User: The target is 5-oxoprolinase from Sphingobacterium, possibly just one domain of it, and the design is an 88-residue minibinder.

Target: MSTILHLSTHLQEQFNNYSIPELITFNNDIVESDGWGTTRSTFRNAILKALAKKGIDLSPIISKEDGFSSIQIVKVRLENNALVPLRVLSNA

Starting binder: QSPEEIFKEFIKRVENDPEEFEKDLLEEIEKKKGKYSPEEVELLKELVKLLIDAAKNGASLRIFYPVFFGPNSNELIELIAEVIKENQ

What is the site like?

Model: It spans target helices bearing L7, H10, L11, Q14, F15, F26, T39 and F43, and loops bearing Y18 and W36. The binder faces it with helices 3 and 4 and nearby loops. All structures and binding effects here come from a prediction model, not from experiments.

User: What does the binder replacement I63Q do?

Model: The mutant is less likely to bind, by the model. I63, on helix 4, nestles among target F15, F26, I30, W36 and F43, while the glutamine version has no reliable placement. A polar amide probably suits this greasy patch poorly.

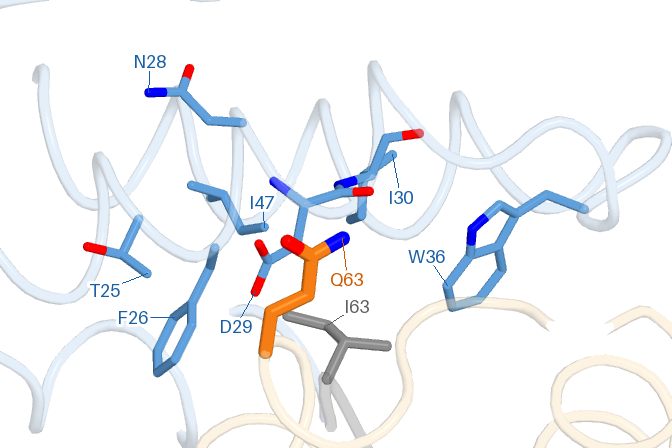
I63Q overlaid on the earlier pose near target F26, I30 and W36, with the old side chain gray, the new one orange and target residues blue. Each close-up shows one of several predicted models, with close polar atoms joined by dashes; a bond that most other predictions lack is treated as absent in the text.

User: And L43Q, on binder helix 3?

Model: The model rates binding as less likely. Leucine rests against target L7 and H10; with glutamine, the binder's position becomes uncertain. The loss of nonpolar surface is a plausible cause.

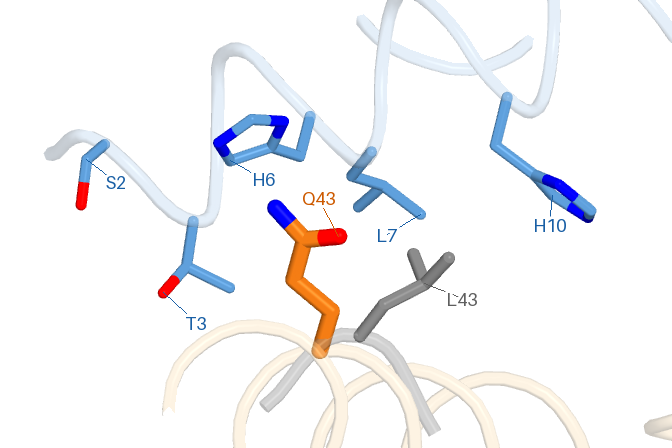
L43Q overlaid on the earlier pose, beside target H6, L7 and H10.

User: What about E42N with A54E?

Model: Together they lower the predicted likelihood of binding. On helix 3, E42 only grazes target T3, and A54 grazes target G35. The mutant has no dependable pose, and neither replacement can be singled out.

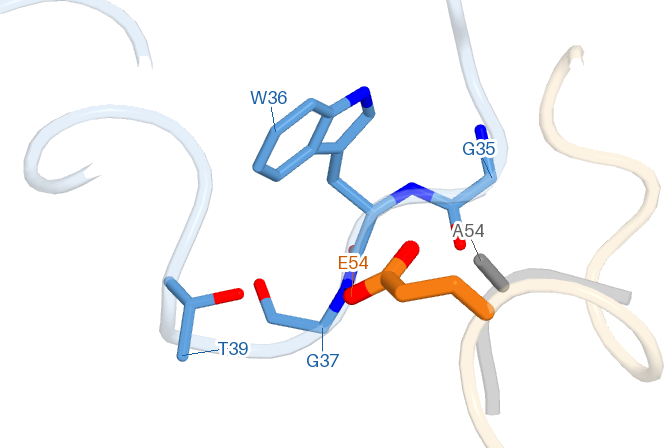
A54E near target G35, W36, G37 and T39.

User: Next are E40M and E46Q, on the same helix.

Model: This mutant is more likely to bind, by the model, and becomes the running best. Position 40 makes no lasting target contact either way, but Q46 settles against target T3 and L7, which glutamate only brushed. Binder P66 and V67 gain backbone hydrogen bonds to target Y18 and Q14, though binder F64 leaves target W36 and F43. A neutral amide may sit better beside leucine, but the pair shares the credit.

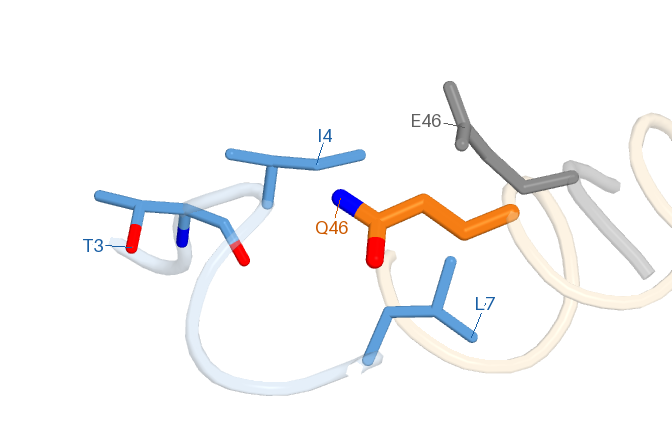
E46Q beside target T3, I4 and L7.

User: How do E39H and G70A fare?

Model: Binding is less likely in the model. E39, on helix 3, skims target H6, and loop residue G70 skims target Q14 and Y18. The mutant cannot be placed with confidence, which such faint contacts do not explain.

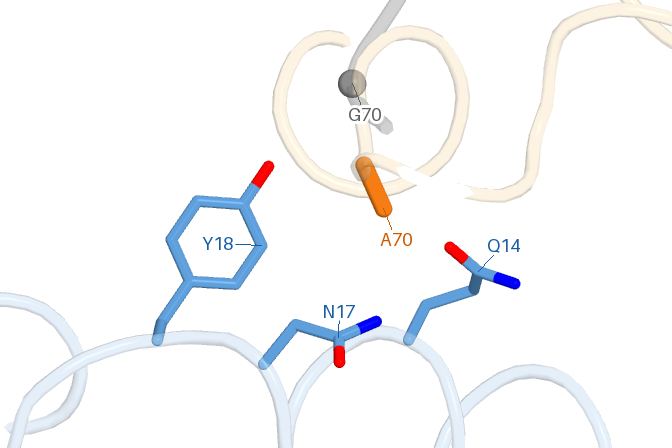
G70A near target Q14, N17 and Y18.

User: And the loop replacements A59G and N72S?

Model: They leave the binder less likely to bind, by the model. A59 leans on target W36, which glycine hardly reaches. N72 hydrogen-bonds to target Q14 through both backbone and side chain, whereas serine just brushes it. The backbone bonds from binder P66 and V67 also vanish. Either shortened side chain could be responsible.

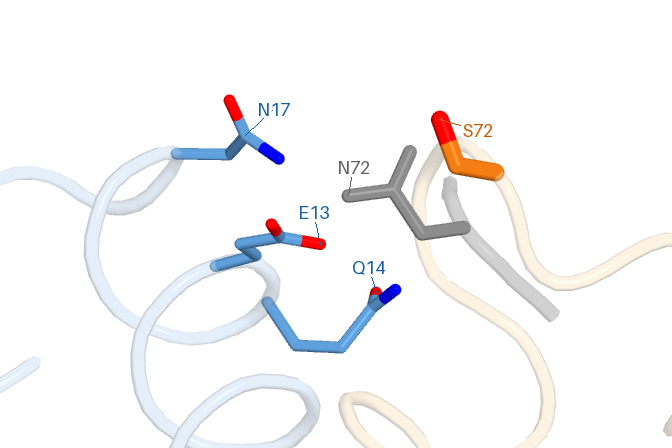
N72S near target E13, Q14 and N17.

User: What happens with K35N?

Model: The mutant is about as likely to bind, by the model, and is not carried forward. Neither residue at this helix 2 position steadily touches the target, although binder I63 loses contact with target F15.

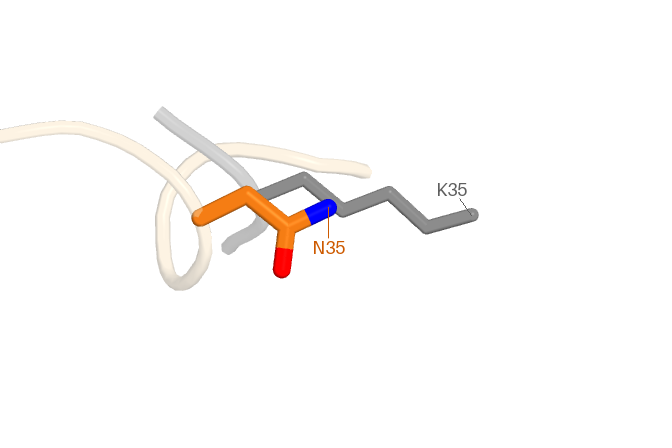
K35N, with no target residue close enough to draw.

User: What about E42R plus P71M?

Model: Predicted binding becomes far less likely. E42 has no consistent target contact, while loop residue P71 rests on target N17. No trustworthy pose emerges for the mutant. Removing proline might loosen the loop, but the charge reversal could also matter.

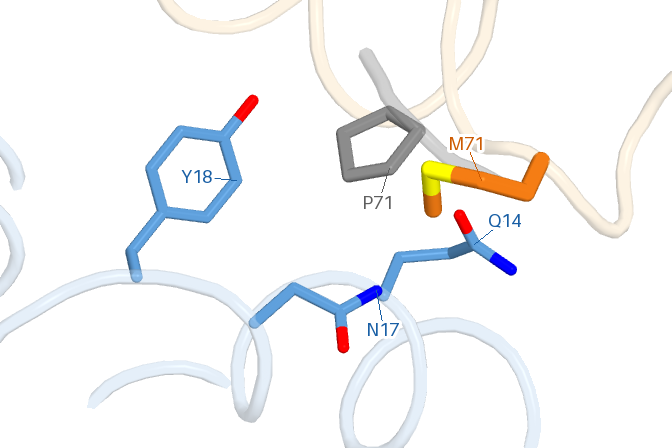
P71M near target Q14, N17 and Y18.

User: And L50E, on helix 3?

Model: By the model, it is far less likely to bind. L50 sits among target L7, L11, T39 and F43, and with glutamate the docking is unresolved. Burying a charge in this largely nonpolar hollow is probably costly.

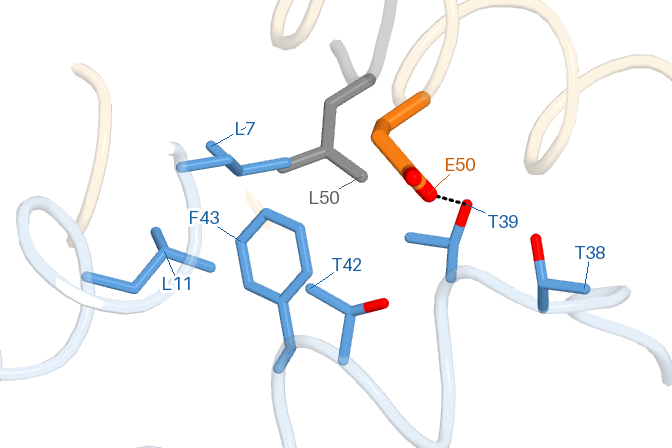
L50E among target L7, L11, T39 and F43.

User: What does L43N do?

Model: It makes binding less likely, according to the model. Leucine's contacts with target L7 and H10 give way to an uncertain pose. As with glutamine, an amide seems a poor substitute for hydrocarbon here.

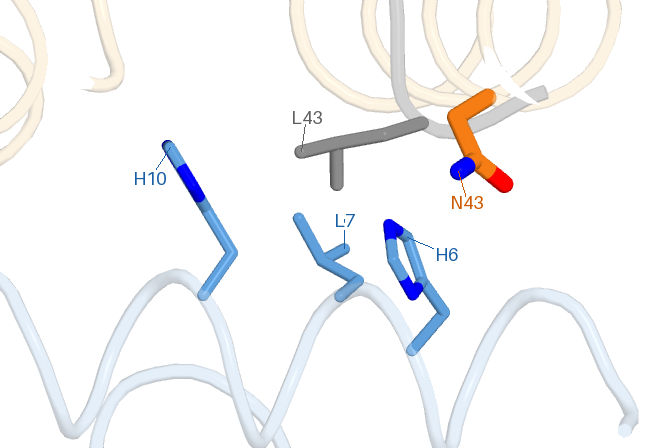
L43N beside target H6, L7 and H10.

User: How about F64L, on helix 4?

Model: The model finds this mutant more likely to bind, making it the running best. F64 has no stable target contact by now, and leucine lightly touches target F43. Binder L43 gains target L5 and binder L50 gains target T42, while binder D53 trades its hydrogen bond to target T39 for packing, and binder N72 loses its backbone bond to target Q14. The smaller residue may let the helices settle differently.

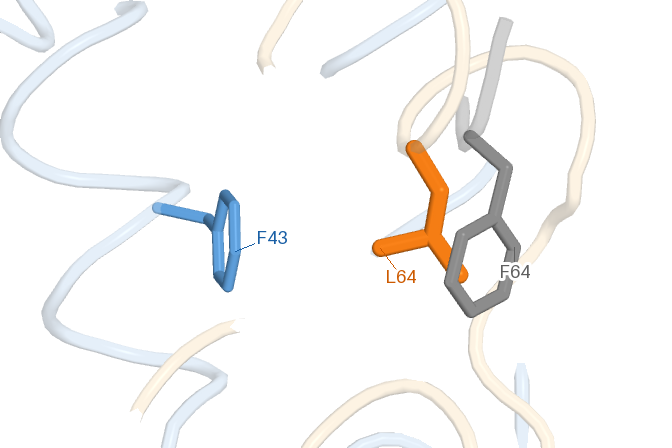
F64L next to target F43.

User: And L43K?

Model: It is less likely to bind, by the model. Leucine covers target L5, L7 and H10; lysine keeps only H10, adding a hydrogen bond to it. Binder P66 also loses target F26 and its bond to target Y18. Taken with both amides, this suggests that nonpolar coverage matters more here than hydrogen bonding.

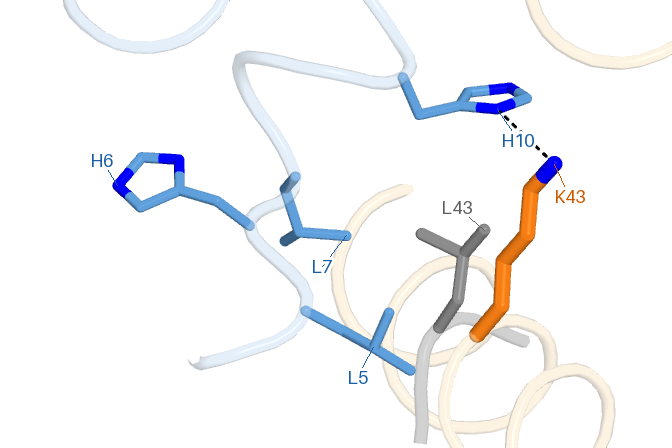
L43K beside target L5, L7 and H10.

User: What about D53E with V67S?

Model: The pair raises the modelled likelihood of binding and gives the new running best. On helix 3, E53 lies against target T39 as aspartate did. On helix 4, S67 keeps valine's contact with target F43 but gives up target F15 and the backbone bond to target Q14. Binder L43 and I63 also shed contacts, so the contacts do not explain the gain, and neither replacement is isolated.

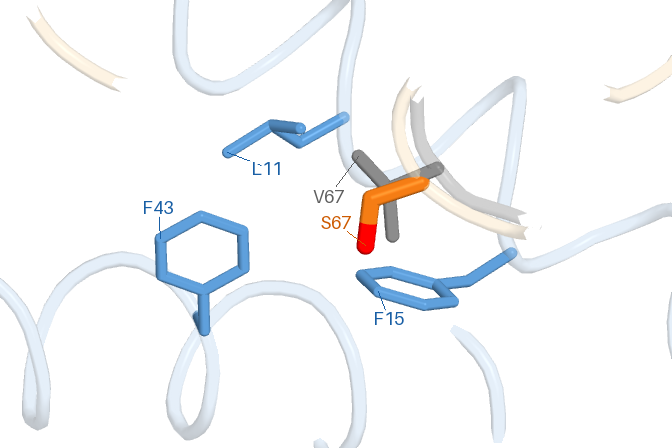
V67S near target L11, F15 and F43.

User: And P66A, just beside it?

Model: More likely to bind, by the model, so it is carried forward. Alanine still meets target Y18 and F26, without proline's backbone bond to Y18. Binder R62 now reaches target F26, and binder I63 regains target F15. Removing proline restores a backbone NH, which may help helix 4 seat itself.

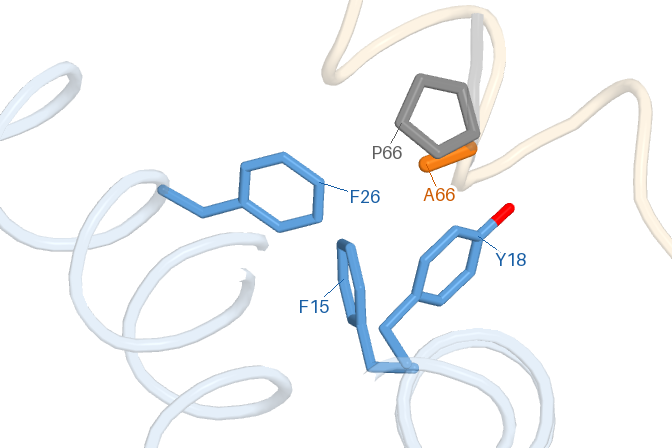
P66A near target F15, Y18 and F26.

User: What does L50I do?

Model: The model considers binding far less likely. Leucine touches target L7, L11, T39, T42 and F43; isoleucine retains only L7, and binder L43, L47 and E53 lose contacts too. The two residues are isomers, so shape probably matters: isoleucine branches nearer the backbone.

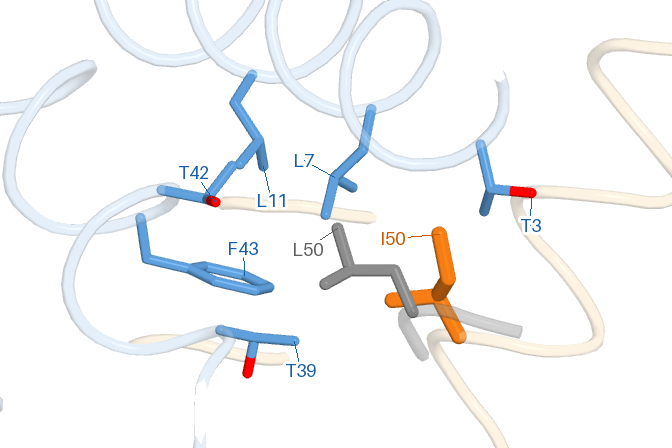
L50I with target L7, L11, T39, T42 and F43.

User: And L50F with F68L?

Model: This mutant is far less likely to bind, by the model. F50 keeps all of leucine's partners, but on helix 4, F68's packing against target F43 gives way to a glancing touch of target Q14. Binder A54 and S67 lose target W36 and F43 respectively, though binder S60 and I63 pick them up. Crowding at 50 or the missing ring at 68 could be to blame.

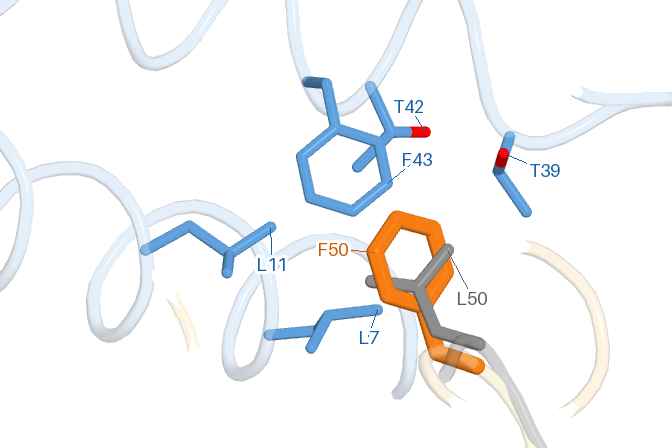
L50F with target L7, L11, T39, T42 and F43.

User: What about A66Y?

Model: The predicted likelihood of binding is about unchanged, so alanine stays. Tyrosine meets the same target Y18 and F26 and adds a backbone bond to Y18. Binder S67 gains a backbone bond to target Q14, while binder I63 loses target F15. The position seems to accept a small or a large residue.

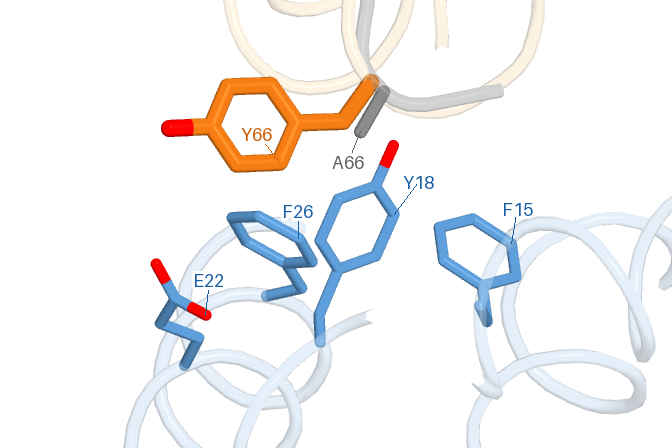
A66Y near target F15, Y18, E22 and F26.

User: Which design is best overall?

Model: The one carrying E40M, E46Q, D53E, F64L, P66A and V67S. By the model, it is far more likely to bind than the start, and its interface is confidently predicted.

Final binder: QSPEEIFKEFIKRVENDPEEFEKDLLEEIEKKKGKYSPEMVELLKQLVKLLIEAAKNGASLRILYASFFGPNSNELIELIAEVIKENQ

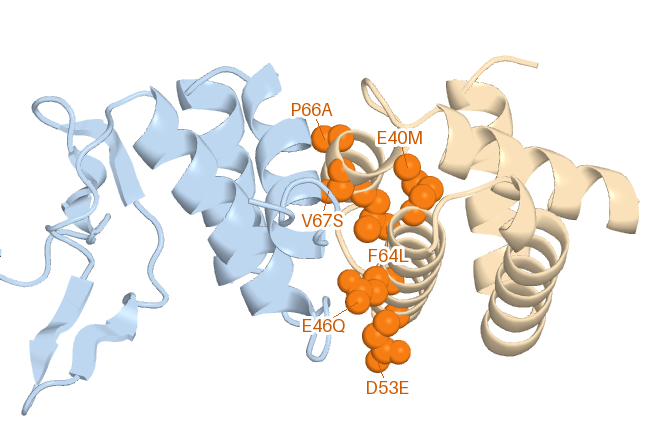
The final complex, with the target pale blue, the binder pale orange and side chains that differ from the start as orange spheres.

User: So what does this target want from a binder?

Model: The predictions favor well-fitted nonpolar side chains at three binder positions: leucine at 50, among target L7, L11, T39, T42 and F43; leucine at 43, over target L5 and H10; and isoleucine at 63, against target F15, F26, I30 and W36. They disfavor the polar or charged residues tried at these positions, and even isoleucine at 50.

On binder helix 4, they prefer leucine to phenylalanine at 64, and alanine to proline at 66, where tyrosine does about as well. M40 with Q46, and E53 with S67, are favored only as pairs. Binder A54, A59, F68, P71 and N72 seem worth keeping, though each is changed only alongside another residue. Avoid trading nonpolar packing for a hydrogen bond, which the model does not reward at binder position 43.